A histidine on a loop of YoeB, a putative mRNA interferase from Burkholderiaceae, sits at the centre of this binding site, where both chains of an antibody Fv meet it. Every structure and verdict here comes from prediction, and none has been measured.

The target: MMARGVKFLMPSWRDYHFWRGSDAKIFEKLTGLINECCRSPFKGTGKPERLKHEKAWSRRIDEKNRLVYDVTDELLVVFHCRGHYGDK

The starting antibody: VH: EVQLLESGGGLVQPGGSLRLSCAASGFTVNTPSSSWVRQAPGKGLEWVSSIYRITGKTYYADSVKGRFTISRDNSKNTLYLQMNSLRAEDTAVYYCARYYSPDDNYYDVKSVWGQGTTVTVSS VL: QAVLTQPASLSASPGASASLTCTLRSGISLDDTEFYWYQQKPGSPPQYLLRYDSDSDKQQGSGVPSRFSGSKDASANAGILLISGLQSEDEADYYCMIDTDTSKVFGGGTKLTVL

Modelled complex:
Amino acid sequence: MMARGVKFLMPSWRDYHFWRGSDAKIFEKLTGLINECCRSPFKGTGKPERLKHEKAWSRRIDEKNRLVYDVTDELLVVFHCRGHYGDK
Amino acid sequence: EVQLLESGGGLVQPGGSLRLSCAASGFTVNTPSSSWVRQAPGKGLEWVSSIYRITGKTYYADSVKGRFTISRDNSKNTLYLQMNSLRAEDTAVYYCARYYSPDDNYYDVKSVWGQGTTVTVSS
Amino acid sequence: QAVLTQPASLSASPGASASLTCTLRSGISLDDTEFYWYQQKPGSPPQYLLRYDSDSDKQQGSGVPSRFSGSKDASANAGILLISGLQSEDEADYYCMIDTDTSKVFGGGTKLTVL
């Protein structure tokens, strides 16, 4: 597996920091999924799913929260890590 | 009831600019993707540009790259297309098209198109 | 070679079936391609009919009759829109569309005449 760096966009960075400060269980799950996606972006825990209509992938953090990401050869790009796709 | 309303079309000289708007009513601006599609008189459909809600990714047809910019204003529930350096071949009806996915698995997709706004580029 | 090829016209009788093809350029994987189908009547915007990726990953547009269905034909490397029980109001232009990595591509459209 190719090792990847991690890139956040400013909105996903703010949500990442929100979890870090507010919910240790969610934050632990989120960081575990990010680390796993860097090694294995298309298989693993959290029911990986291709979001064809966002040109991205998702993992379930819990019932209400999703990690939305994509990969290049060099990076895992985190687009979203708080809430469901249409929820805030 | 979901409705899309395009505006901003008109007659413009080559090299000119126009900004198209697409206002949506009856649903949120949080659709997975939004697109501009054009149709020249008597011709088929041509995709112009798309913007994706969560990823923020934007894509452009080769024929418009560098001249057109797609954007959204979520507070106004409105999609825009800024068209610069217009050419005669940009003459078309421009449609706003939106694509919904009401759940994670994308099994119930609703798609809606506006009525179109006409852009005519001629000297 | 065009990414998508549709025949320019097709005629069929009321009550019969029409099979509209959307052929992929060679080198594009049929199995990995999701087809979208749209109907356009004169003077009107296009309307979404359905999408088809597989029998387990497809969707019928709201209010679109079940006599419209999608499939794939591996021998023709094509997406298929089947319209059964043809009615006069089915006379229209029909477009297929696919996503690529960085774009969307429409076929040239098929004019369906119901005679």

Numbering runs sequentially along each chain. Antibody residues are always marked heavy or light, and unmarked ones belong to the target. The histidine is H53, flanked by K52, E54 and K55. Nearby, strands present V68, D70, F79 and H80, and another loop carries H84, Y85 and G86.

Each trial mutates the incumbent, the best design so far, and only winning mutations carry forward.

## Trial 1: Light-chain acids

What happens with light E34N, D53G and D101S? Light E34 (CDR-L1) and light D53 (CDR-L2) form salt bridges with K52, the former also hydrogen-bonding to H53, while light D101 (CDR-L3) bonds to K55 through its backbone.

The variant comes out behind in the prediction, with no reliable pose. Removing negative charge around K52 is a plausible cause.

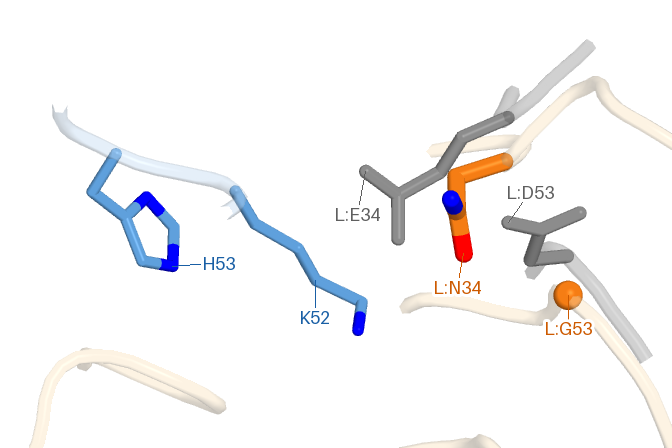
Light E34N and D53G near K52 and H53, with old side chains gray, new ones orange and target residues blue. Throughout, dashed lines are the polar contacts of just the one model drawn; the text follows the consensus of the predictions, so the two can differ.

## Trial 2: A CDR-H1 proline

How do heavy P32L, heavy N105S and light K104E fare? The proline rests against H53 and E54; the others, both in CDR3 loops, make no lasting contact.

Predicted affinity decreases. The leucine touches only H53, and light E34 stops packing against K52, although heavy T55 gains a hydrogen bond to E54. Proline's compact, rigid ring may fit better here.

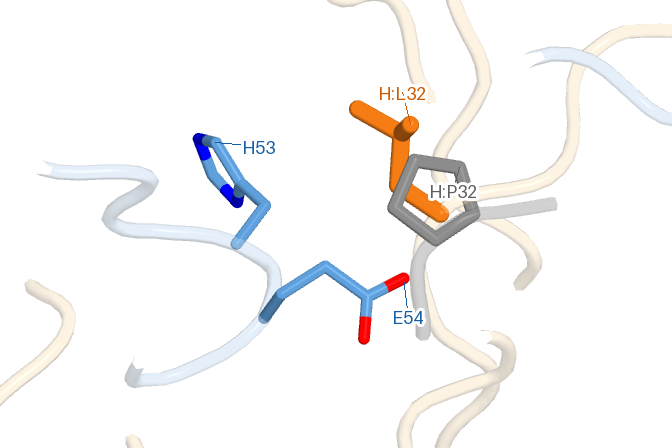
Heavy P32L beside H53 and E54.

## Trial 3: Moving aromatics

What about heavy Y52Q, heavy Y99L and light D57W? Heavy Y52 (CDR-H2) lies along H53, E54 and K55, light D57 (CDR-L2) pairs with K52, and heavy Y99 (CDR-H3) has no regular partner.

The modelled interface deteriorates sharply, leaving no trustworthy pose. Losing a broad ring, a salt bridge or both could be responsible.

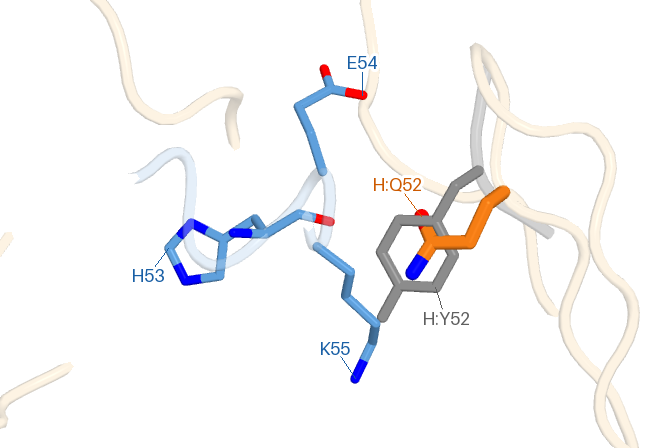
Heavy Y52Q with H53, E54 and K55.

## Trial 4: Around Y85

What follows from heavy S33G, R53F and D104Q, one in each heavy CDR? The serine grazes H53, the arginine hydrogen-bonds to the Y85 backbone, and the aspartate bonds to H84 while touching H84 and Y85.

This design falls behind in the prediction. The pose shifts: glycine still grazes H53, phenylalanine finds no partner, glutamine only brushes H84 and Y85, and heavy I54 leaves V68, H80 and Y85. The lost hydrogen bonds may have anchored this edge.

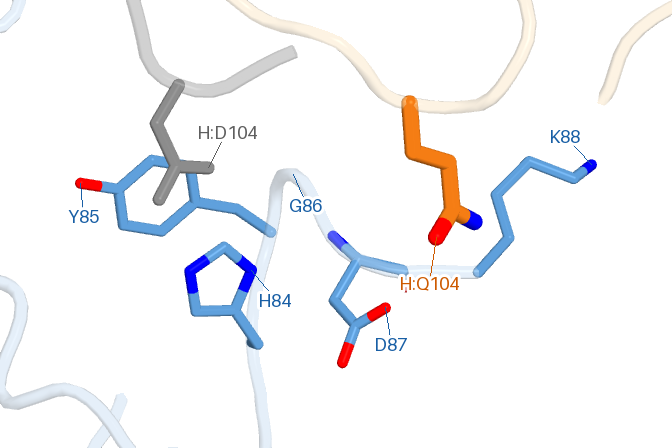
Heavy D104Q near H84, Y85 and G86, with the old binder overlaid on the new pose.

## Trial 5: A ring and an isomer

How does the site take heavy N30Y and I54L? The CDR-H1 asparagine skims G86. The CDR-H2 isoleucine sits against E54, V68, H80 and Y85, its backbone bonding to E54.

Predicted affinity increases, making this the incumbent. The tyrosine hydrogen-bonds to E54 and covers E54, Y85 and G86. The leucine touches E54, V68 and F79, though it and heavy T55 lose their backbone bonds to E54. Tyrosine's reach across both loops may explain the gain, but neither mutation is tested alone.

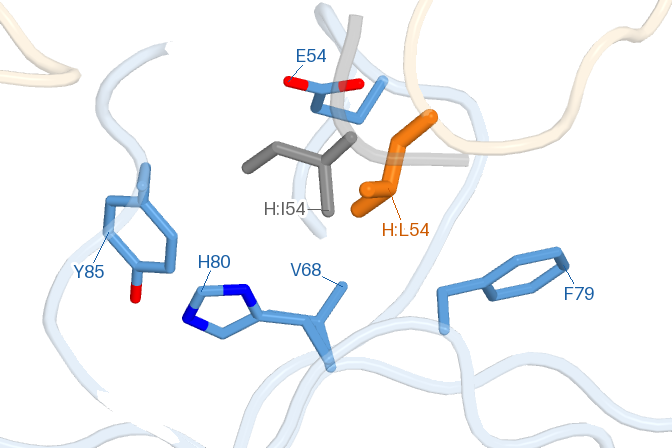
Heavy I54L among E54, V68, F79, H80 and Y85.

## Trial 6: Smaller polar side chains

What do heavy T55S, heavy Y106N and light S103D do? Heavy T55 (CDR-H2) touches F79. Heavy Y106 (CDR-H3) contacts L51, H53 and Y85 and bonds to the K52 and H53 backbone. Light S103 (CDR-L3) has no steady contact.

The modelled interface improves, and this becomes the incumbent. Serine keeps F79, and the aspartate stays unengaged. Asparagine gives up Y85, retains the other contacts and adds a bond from its own backbone to H53. Its smaller size may let the loop settle closer, though the credit could be shared.

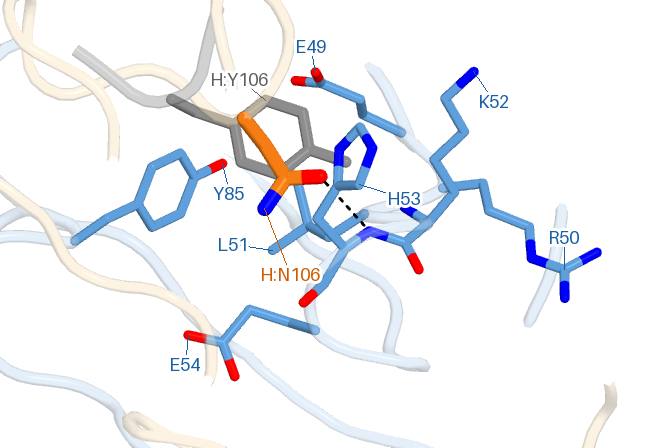
Heavy Y106N with L51, K52, H53 and Y85.

## Trial 7: CDR-H1 and CDR-H3

Where do heavy Y30R, P32L and N106Y lead? The tyrosine spans E54, Y85 and G86, the proline meets H53 and E54, and the asparagine holds L51 through H53.

The variant lands far behind in the prediction. Arginine and the new tyrosine contact only Y85, and leucine only E54. Loosening the hold on the H53 loop probably matters.

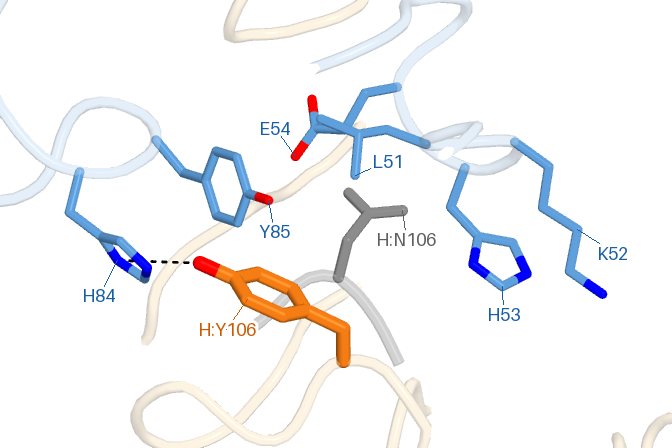
Heavy N106Y near L51, K52, H53 and Y85.

## Trial 8: Within CDR-H2

What comes of heavy Y52M and S55D? The tyrosine lines H53 through K55, and the serine touches F79.

Predicted affinity decreases steeply, and no dependable pose emerges. Methionine lacks the flat ring, and aspartate would put charge beside a hydrophobic face; either might hurt.

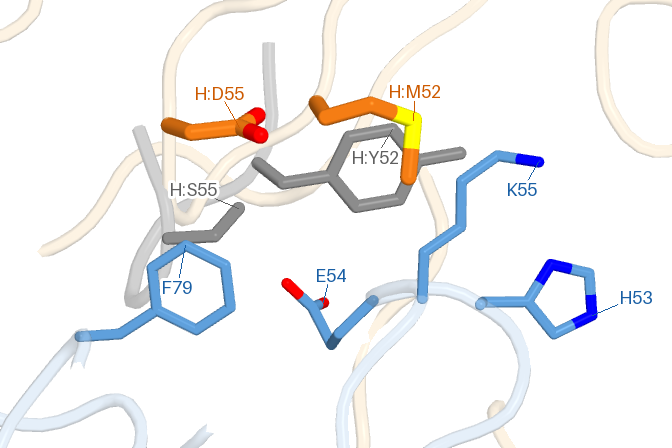
Heavy Y52M and S55D with H53, E54, K55 and F79.

## Trial 9: Along E54 and K55

How about heavy Y52Q, heavy L54I and light T100E? The tyrosine covers H53 through K55. In this incumbent, the leucine touches E54, V68, H80 and Y85, with a backbone bond to E54. Light T100 (CDR-L3) offers its backbone to K55.

The modelled interface deteriorates badly, and the antibody cannot be placed with confidence. Replacing heavy Y52 again accompanies a large loss, suggesting that its ring matters, though it never changes alone.

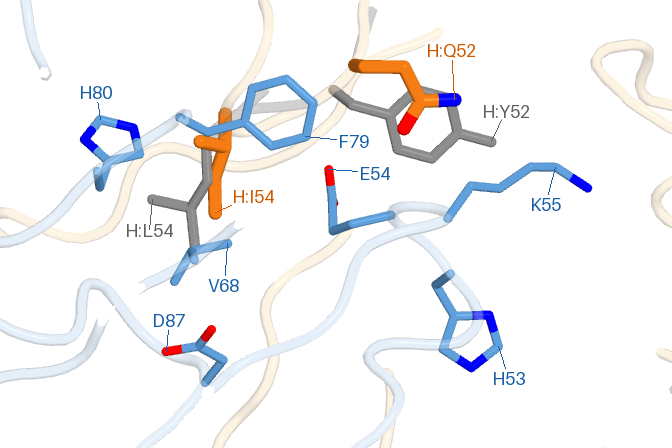
Heavy L54I and Y52Q near H53, E54, K55 and V68.

## Trial 10: Branching and charge

What if heavy L54I comes with light D99A? The leucine nestles among E54, V68, H80 and Y85. Light D99 (CDR-L3), initially salt-bridged to K55, now only brushes it.

The pair comes out far behind in the prediction. Isoleucine trades H80 for F79, and alanine has no steady contact. These modest changes do not explain so large a drop.

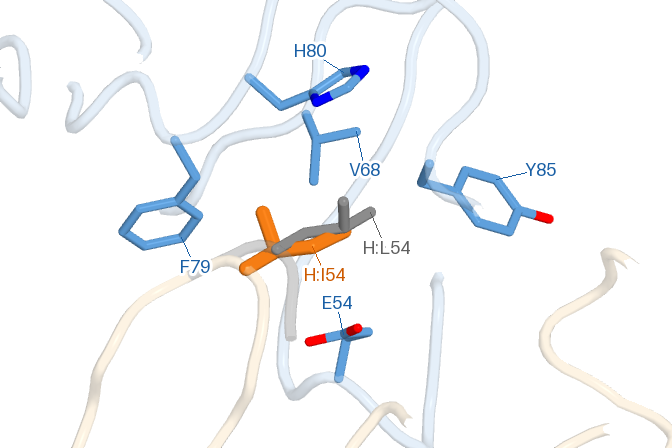
Heavy L54I with E54, V68, F79, H80 and Y85.

## Trial 11: Facing D70

How do heavy K57W and light D101Q compare? The CDR-H2 lysine pairs with D70, bonds to the K55 backbone and leans on F79; the aspartate now just grazes K55.

There is a large decrease in predicted affinity. Tryptophan keeps only F79, while glutamine makes a backbone bond to K55. An aromatic ring probably cannot replace lysine's charged tip.

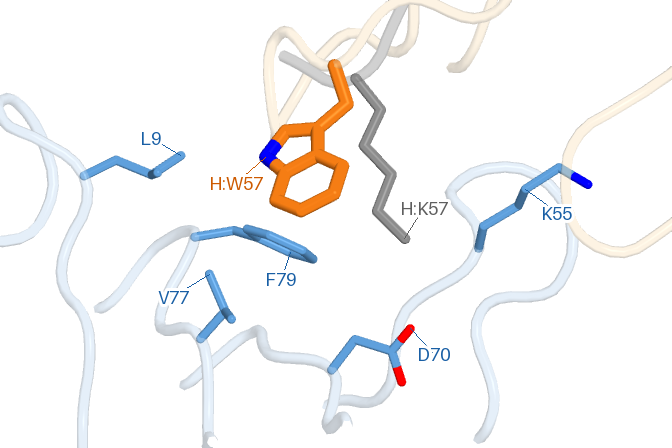
Heavy K57W beside K55, D70 and F79.

## Trial 12: The histidine's partners

What changes with heavy N106V and light Y36R? The asparagine bonds to the K52 and H53 backbone, and the CDR-L1 tyrosine to H53.

The modelled interface deteriorates. Valine touches L51 and Y85, and arginine scarcely reaches H53. Heavy R53 gains a salt bridge to E54, but apparently this cannot offset the missing hydrogen bonds, which valine's side chain cannot form.

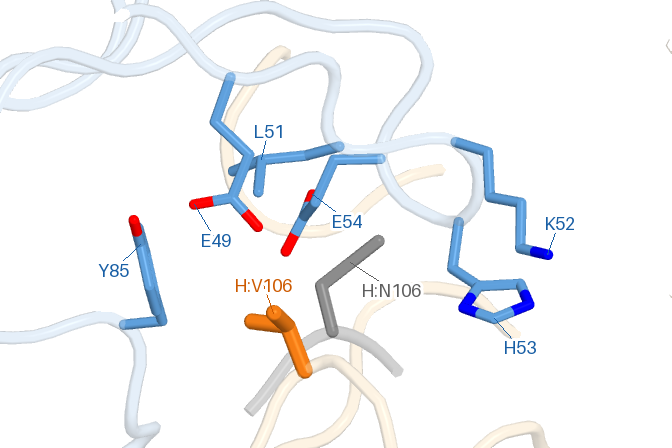
Heavy N106V with L51, K52, H53 and Y85.

## Trial 13: Exchanging polarity

What results from heavy L54K and light E34L? The leucine contacts E54, V68, H80 and Y85, while the glutamate engages K52 and H53.

Predicted affinity decreases greatly, with no credible pose. Likely reasons are a charge pushed into a partly hydrophobic patch and a salt bridge taken from K52.

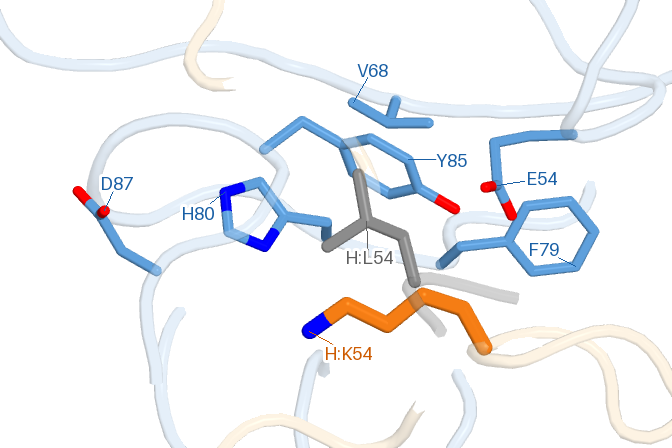
Heavy L54K among E54, V68, F79, H80 and Y85.

## Trial 14: A framework charge

How do heavy Y107P and light R51N play out? The CDR-H3 tyrosine has no stable target contact, and the framework arginine places positive charge near K52.

The prediction puts this variant far behind. Asparagine skims H53, proline stays unengaged, and heavy Y30 leaves E54 and Y85 for K88. Proline may distort CDR-H3, masking any benefit from reduced repulsion.

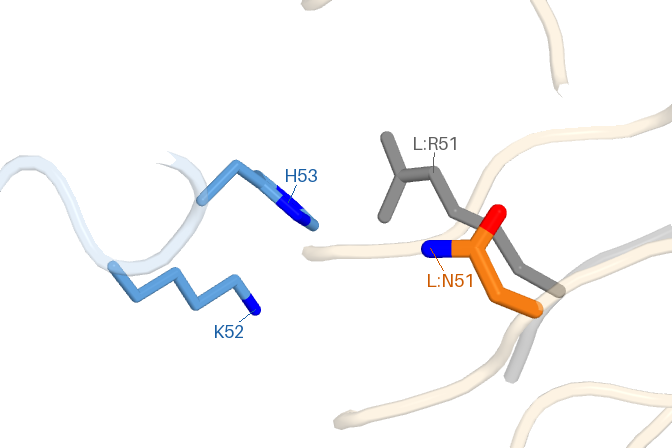
Light R51N near K52 and H53.

## Trial 15: Valine in, valine out

What about heavy S55V and V109R? The serine meets F79, and the CDR-H3 valine rests on H53.

The modelled interface deteriorates severely, leaving the pose uncertain. A long, charged arginine may crowd H53, although the new valine could also contribute.

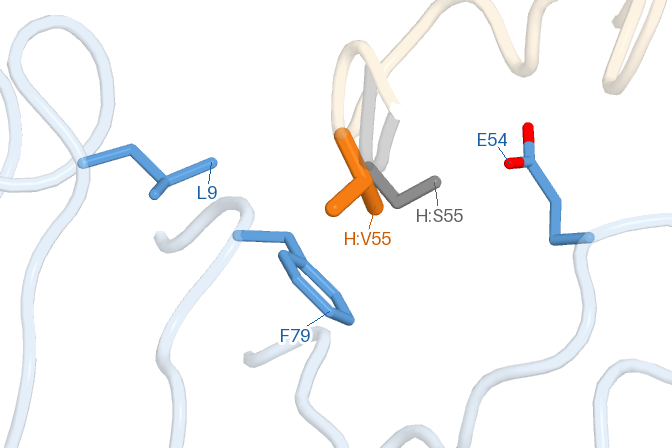
Heavy S55V near L9, E54 and F79, with the variant overlaid on the earlier pose.

## Trial 16: At the margins

What is the effect of heavy Y99R, heavy P102I and light D99A? Neither CDR-H3 residue consistently touches the target, and the aspartate only skims K55.

Predicted affinity decreases sharply. Arginine hydrogen-bonds to H53 while light E34 loses its bond there; isoleucine and alanine make no lasting contact. Competition for H53 or altered loop shape could be responsible, as could light D99A, shared with trial 10.

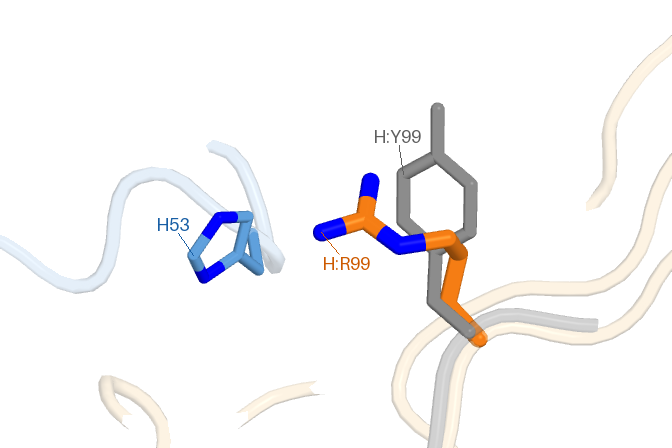
Heavy Y99R beside H53.

## What the target wants

The best design comes from trial 6 and carries heavy N30Y, I54L, T55S and Y106N with light S103D. It finishes far ahead of the start in the prediction, with a confidently modelled interface.

Its sequence: VH: EVQLLESGGGLVQPGGSLRLSCAASGFTVYTPSSSWVRQAPGKGLEWVSSIYRLSGKTYYADSVKGRFTISRDNSKNTLYLQMNSLRAEDTAVYYCARYYSPDDNNYDVKSVWGQGTTVTVSS VL: QAVLTQPASLSASPGASASLTCTLRSGISLDDTEFYWYQQKPGSPPQYLLRYDSDSDKQQGSGVPSRFSGSKDASANAGILLISGLQSEDEADYYCMIDTDTDKVFGGGTKLTVL

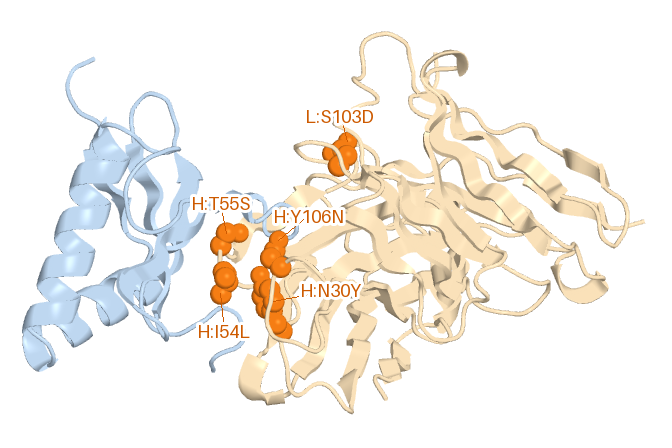
The final complex, with the target pale blue, the binder pale orange and mutated side chains as orange spheres.

The predictions favor surrounding H53 with hydrogen-bonding partners (heavy N106, light E34 and light Y36), compact nonpolar residues (heavy P32 and V109) and an aromatic ring (heavy Y52). They also favor complementary charges, with light E34, D53 and D57 facing K52, and heavy K57 facing D70.

Further out, the preferred design has heavy Y30 spanning E54 and Y85, hydrophobic heavy L54 against V68, small heavy S55 beside F79, and heavy D104 hydrogen-bonding to H84.

Because mutations come in groups, each preference is an inference. Still, the predictions argue against replacing heavy Y52, stripping the light chain's acids, adding charge at heavy 54 or 55, putting proline at heavy 107, or crowding H53 with arginine.